Nanobody design review: pyocin activator protein PrtN

A tryptophan at the end of a helix marks this site on PrtN, a pyocin activator protein from Rhodobacterales. Around it lie leucines, histidines and a short loop. The binder is a 125-residue nanobody, numbered sequentially rather than by an antibody scheme. Every structure and binding verdict here comes from computation, not experiment.

Target sequence: MDTTELLLKHYGFRPYIPLAEAGSLWGHTEKTMKDKIDSGEIRLPYFTSDGKQKSVKLVRVANIATILDQRSAEADREFAKLWS

Starting nanobody: DVQLVESGGGLVQPGGSLRLSCAASGRTFSLSSMGWFRQAPGKAREFVVAIAVLEGTHDAVSLEGRFTISRDNAKNTVYLQINSLRPEDTAVYYCASSGPRTGGEADEEEGYAYWGQGTLVTVSS

In silico complex, binder last:
Amino acid sequence: MDTTELLLKHYGFRPYIPLAEAGSLWGHTEKTMKDKIDSGEIRLPYFTSDGKQKSVKLVRVANIATILDQRSAEADREFAKLWS
Amino acid sequence: DVQLVESGGGLVQPGGSLRLSCAASGRTFSLSSMGWFRQAPGKAREFVVAIAVLEGTHDAVSLEGRFTISRDNAKNTVYLQINSLRPEDTAVYYCASSGPRTGGEADEEEGYAYWGQGTLVTVSS
Repeated sequence: MDTTELLLKHYGFRPYIPLAEAGSLWGHTEKTMKDKIDSGEIRLPYFTSDGKQKSVKLVRVANIATILDQRSAEADREFAKLWS
Repeated sequence: DVQLVESGGGLVQPGGSLRLSCAASGRTFSLSSMGWFRQAPGKAREFVVAIAVLEGTHDAVSLEGRFTISRDNAKNTVYLQINSLRPEDTAVYYCASSGPRTGGEADEEEGYAYWGQGTLVTVSS
């Protein structure tokens, strides 16, 4: 099962979830997540369905999967350096 | 539905160490942020330490690094290592887990959907 499929199963097969719910993977509220995304610290795009700032902020589950896979790939590269 | 069962509490001497365990059952443990809280007699429950999926550990600054969280995803278990125990560490220690609809900071109770029944740690004076 790939990372996107695992995350979809975890989130009840919703391909988009509220930013507030995604934040629990980092241990952060929606506000903290928004601040860190806007500053560039967390590379997780969010959007609203109607483009208005007051609307629920959503993220794509596939983009969360990309972050997890990137962290795993970084670890693999560091491991390979130790054994080269 | 997640069940959390803490163990490892007991009576210890000041300066000693203790390792608590929290066994999780029910849902995908590896995608849950896990936290430890404690409640001393007559006091509000307070945050101790947490481990997030994507940002590592979150520690209570006032505890000066004496509390270390770790996780073993193969065993669905999170651990709390308590070092340099002091009488003021006497409390019931609770394990907590986020859920797929949880939204909150790791150092706040609102960040957690599931809670264990607690395990008592007593540090003799």

Edited residues always belong to the binder. Each candidate is made from, and compared with, the best design so far, called the working design.

The first candidate pairs L31->H with S33->G in CDR1. L31 rests against the target's L6, L7 and H10, and S33 hydrogen-bonds to the backbone of target S24. The prediction is a large regression from the working design, and no reliable pose emerges. A polar ring among leucines or the missing hydroxyl could be responsible.

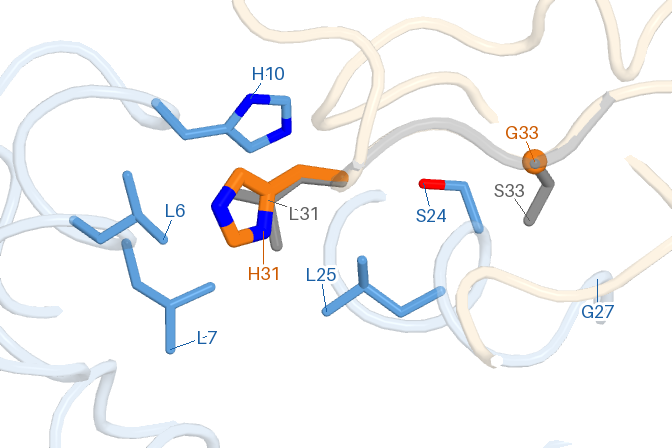
L31->H and S33->G overlaid on the earlier pose near target L6, L7, H10 and S24, with old side chains gray, new ones orange and target residues blue. The close-ups each come from a single predicted structure, whose polar contacts are dashed; the description keeps to bonds found in a majority of the models.

R27->S and L31->W also fall in CDR1, where R27 has no consistent contact and L31 meets target L6, L7 and H10. With both, the modelled complex appears less stable. S27 stays unengaged and W31 adds target L68, but binder L54 loses target I67 and binder R101 loses its packing on target R14. The bulky indole may shift the fit.

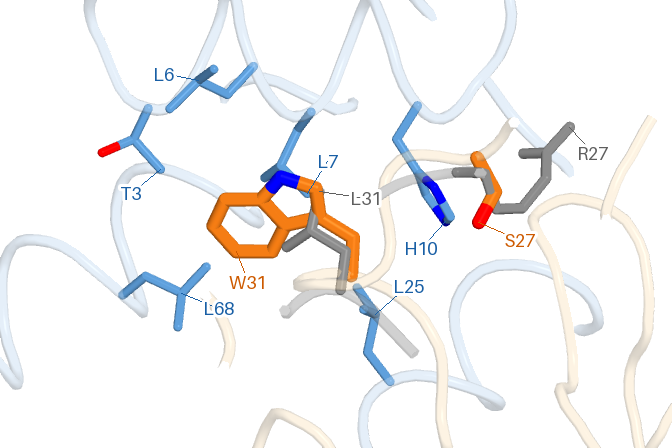
L31->W and R27->S, with target L6, L7, H10 and L68.

T102->S trims a CDR3 residue that only grazes target A20, E21 and S24. The computed call on binding is neutral, so threonine stays. Serine grazes the same residues, suggesting that the methyl group contributes little.

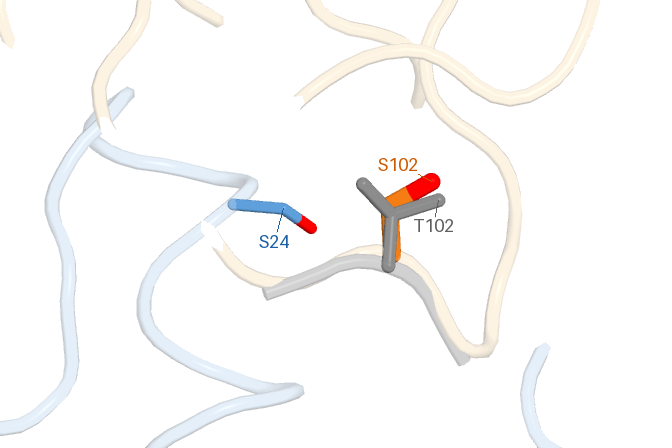
T102->S beside target S24.

T102->I makes that same lightly touching residue larger and nonpolar. It is predicted to be unfavorable for binding. Isoleucine brushes only target A20 and E21, although binder G104 gains a backbone hydrogen bond with target H28. Since serine is tolerated, this position may prefer a small hydroxyl-bearing side chain.

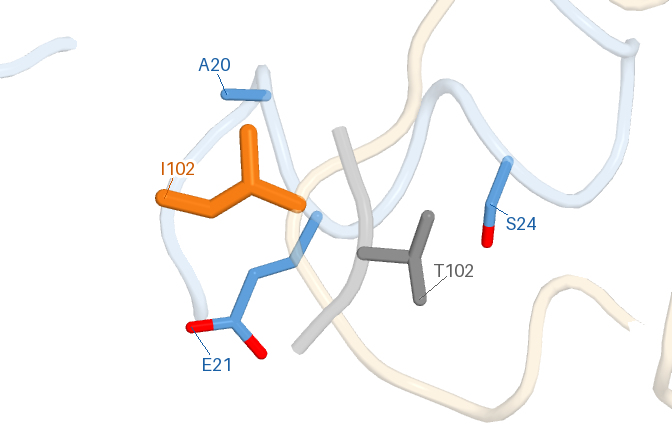
T102->I with target A20, E21 and S24.

Next come E55->F in CDR2 and G104->A in CDR3. E55 lies against target W26 and H28, hydrogen-bonds to H28 and forms a salt bridge with K36, near the like-charged E41. G104 skims target G27, H28 and T29. The pair is a large predicted regression, with no dependable pose. Phenylalanine cannot replace those polar interactions, and alanine may restrict the loop.

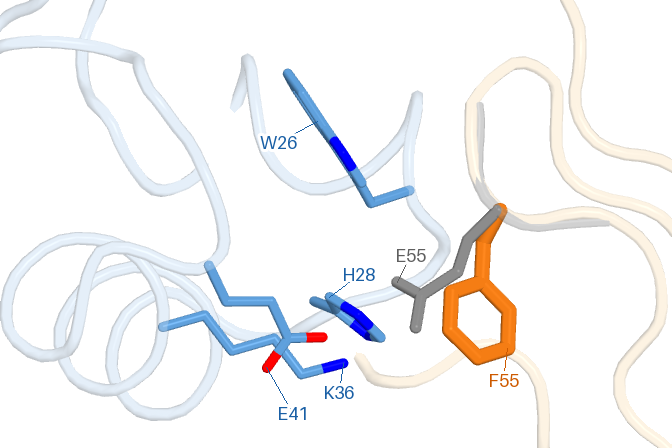
E55->F with target W26, H28, K36 and E41.

A52->E changes a small CDR2 residue that sits against target W26. The modelled complex appears far less stable and has no trustworthy pose. This edit comes alone, and the likely problem is a long, charged side chain forced into a close, nonpolar contact.

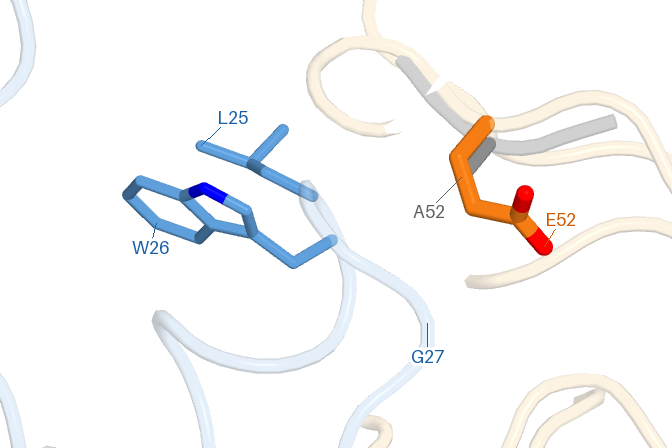
A52->E with target L25, W26 and G27.

L54->A and P100->G shrink residues in CDR2 and CDR3. L54 packs against target L25, W26, I67 and L68, with its backbone hydrogen-bonded to L25 and R71, while P100 rests on target H10 and Y11. The computed call is unfavorable. A54 keeps the hydrogen bonds but loses I67 and L68, G100 holds no lasting contact, and binder R101 no longer packs against target R14 and E21. Lost nonpolar surface and a looser loop are plausible causes.

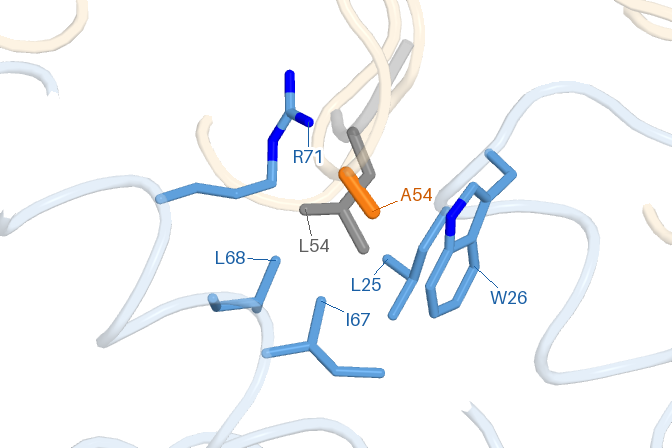
L54->A with target L25, W26, I67, L68 and R71.

L31->F comes with E105->P. L31 touches target L6, L7 and H10, and E105 in CDR3 hydrogen-bonds to target H28, T29 and T32. The pair is predicted to favor binding and enters the working design. F31 adds target L68, while P105 retains only packing on T29. Binder H58 now meets target G27, and the backbones of binder P100 and T102 hydrogen-bond to target R14 and S24, respectively. Phenylalanine may fill the leucine patch better, and proline may stiffen CDR3, but their shares cannot be separated.

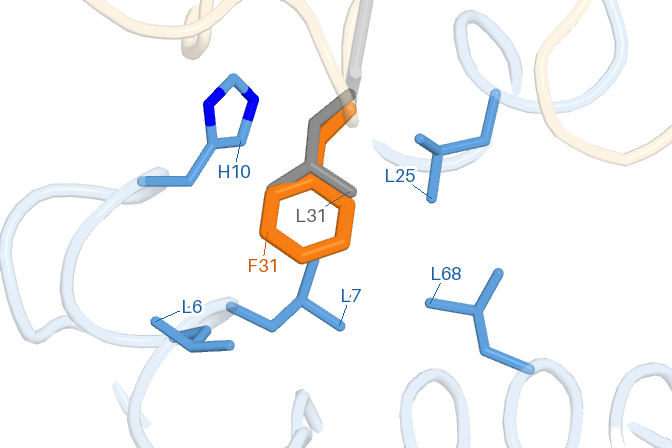
L31->F with target L6, L7, H10 and L68.

G103->R adds a side chain where CDR3 only skirts target A20, E21 and S24. It is a predicted improvement and is kept. Arginine lies along target P18, A20 and E21 and forms a salt bridge with E21. Its long aliphatic stem and positive tip probably both suit this acidic edge.

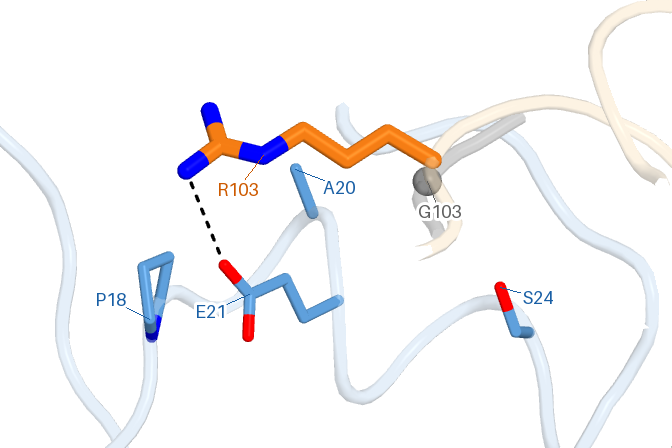
G103->R with target P18, A20, E21 and S24.

V53->Q and P105->V follow. V53 in CDR2 packs against target L25 and pairs with its backbone, and P105 rests on target T29. Carrying these edits, the modelled complex appears far less stable. Both new residues keep the same partners, so the contacts do not explain the drop.

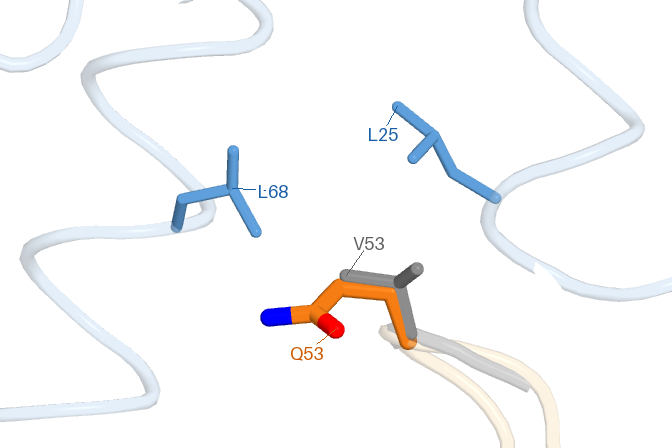
V53->Q with target L25 and L68.

F31->I is combined with R101->G. F31 covers target L6, L7, H10 and L68, while R101 in CDR3 lies against target E21 and the like-charged R14. The computed call is strongly unfavorable, and no reliable pose is found. Isoleucine may cover the patch poorly, or glycine may cost more in packing and rigidity than it saves in repulsion.

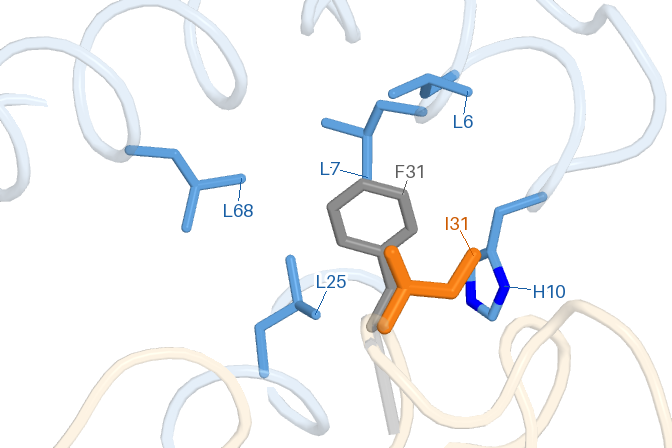
F31->I overlaid on the earlier pose, with target L6, L7, H10 and L68.

E55->D shortens the acid that touches target W26 and H28 and bridges to K36, near E41. It is predicted to be neutral for binding, and glutamate stays. Aspartate keeps only the W26 contact. The salt bridge therefore seems dispensable, or its loss is offset by greater distance from E41.

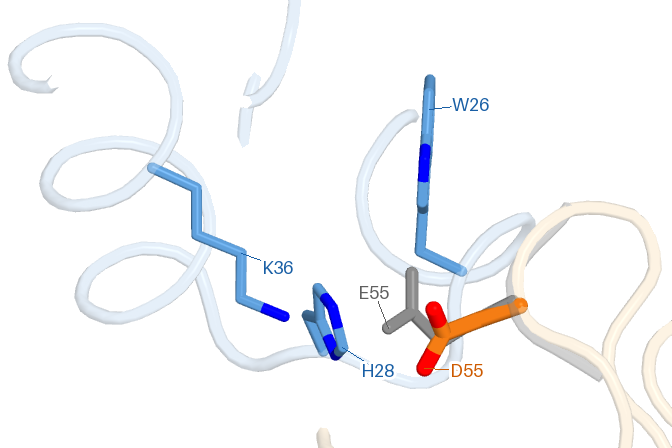
E55->D with target W26, H28 and K36.

S98->Y and G104->P alter CDR3, where both residues brush target S24 and G104 also brushes H28. The prediction is a large regression. Y98 packs against S24, and P104 against target G23, S24, G27, H28 and T29. However, binder L54 loses target I67, binder E55 and H58 lose polar bonds to target K36 and W26, and binder R27 nears the like-charged target K9. The added bulk may pry CDR2 out of place.

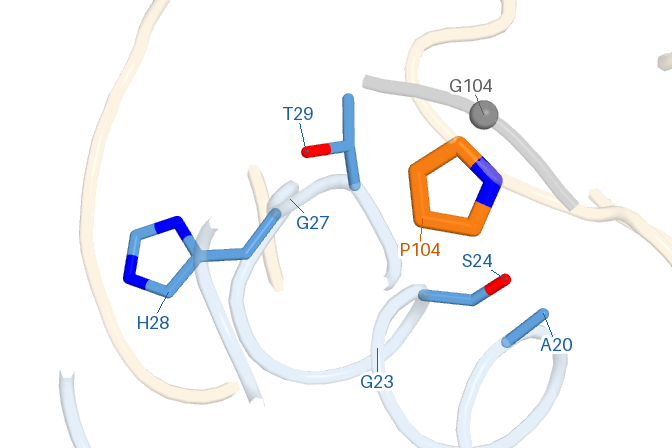
G104->P with target G23, S24, G27, H28 and T29.

S33->T and L54->I are both conservative. S33 hydrogen-bonds to the backbone of target S24, and L54 contacts target L25, W26, I67, L68 and R71. The modelled complex appears more stable, and both edits carry forward. T33 keeps its hydrogen bond. I54 keeps L25, W26 and L68 but gives up I67 and R71, and binder E55 loses target H28 and K36. The contacts do not account for the gain, though beta-branched side chains might steady the loops.

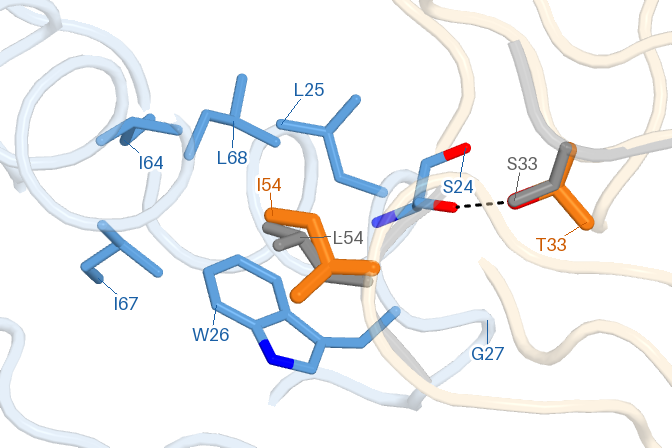
L54->I and S33->T with target S24, L25, W26, I67 and L68.

F31->L and R103->G restore starting residues. F31 covers target L6, L7, H10 and L68, and R103 lies along target P18, A20 and E21, with a salt bridge to E21. The computed call is unfavorable. L31 misses L68, G103 only grazes A20 and E21, and binder S98 loses a hydrogen bond to target S24. This fits the earlier gain from arginine without isolating the value of phenylalanine.

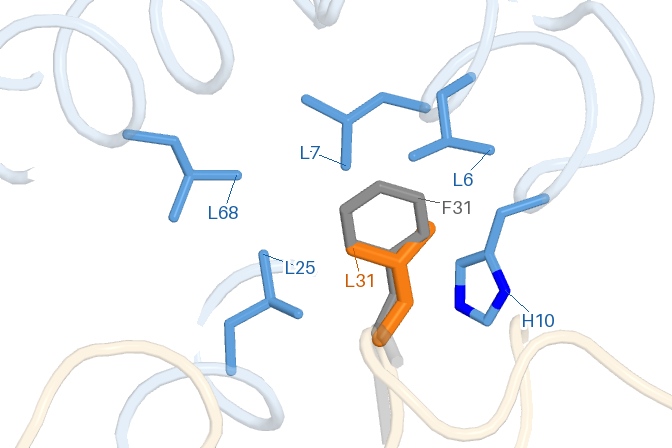
F31->L with target L6, L7, H10 and L68.

R27->L accompanies V53->L. R27 lightly touches target H10, and V53 packs against target L25 and pairs with its backbone. The edits are predicted to be unfavorable for binding. L27 grazes target K9, and L53 keeps the backbone bond but packs against target L68 instead. Binder T28 gains target H10 and binder T102 bonds to target S24, while binder F31 loses L68 and binder S98 loses its S24 bond. The longer leucine at 53 may displace F31.

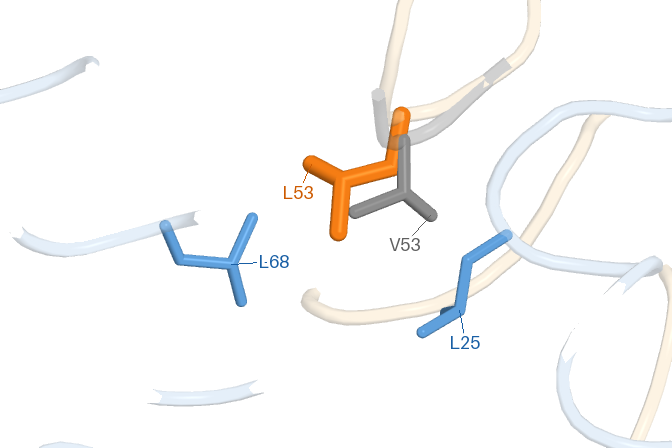
V53->L with target L25 and L68.

The best design carries L31->F, S33->T, L54->I, G103->R and E105->P. It is predicted to bind far better than the start, with a confidently modelled interface.

Final nanobody: DVQLVESGGGLVQPGGSLRLSCAASGRTFSFSTMGWFRQAPGKAREFVVAIAVIEGTHDAVSLEGRFTISRDNAKNTVYLQINSLRPEDTAVYYCASSGPRTRGPADEEEGYAYWGQGTLVTVSS

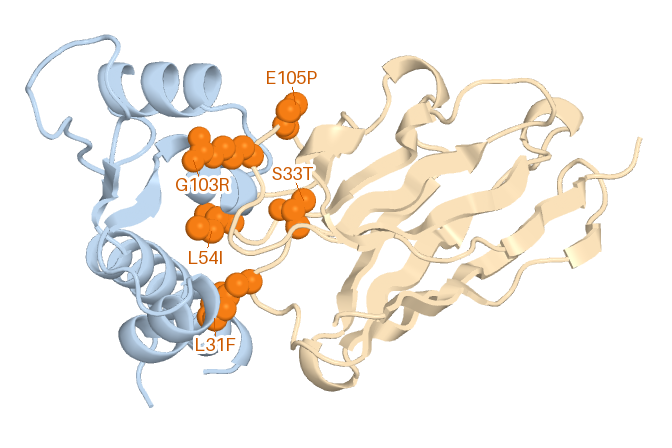
The final complex, with the target pale blue, the binder pale orange and changed side chains as orange spheres.

The predictions favor a nonpolar core built around target L25 and W26: a small A52, with V53 and I54 packing against L25 and pairing with its backbone. Beside it, binder F31 covers target L6, L7, H10 and L68, and binder P100 rests on target H10 and Y11. Binder T33 and S98 offer small hydroxyls to target S24, binder H58 bonds to the backbone of W26, and binder P105 and A106 meet target T29 and G27. The clearest single gain is a long, positive side chain at binder 103, facing target E21. Either acid serves at 55, where the final glutamate bridges to target R71, and serine or threonine serves at 102.

The predictions argue against glutamate at 52 and isoleucine at 102. Less certainly, because these edits come in pairs, they discourage histidine, tryptophan or isoleucine at 31, longer side chains at 53, phenylalanine at 55, bulk at 98 or 104, and stripping the side chains from 33, 54, 100 or 101.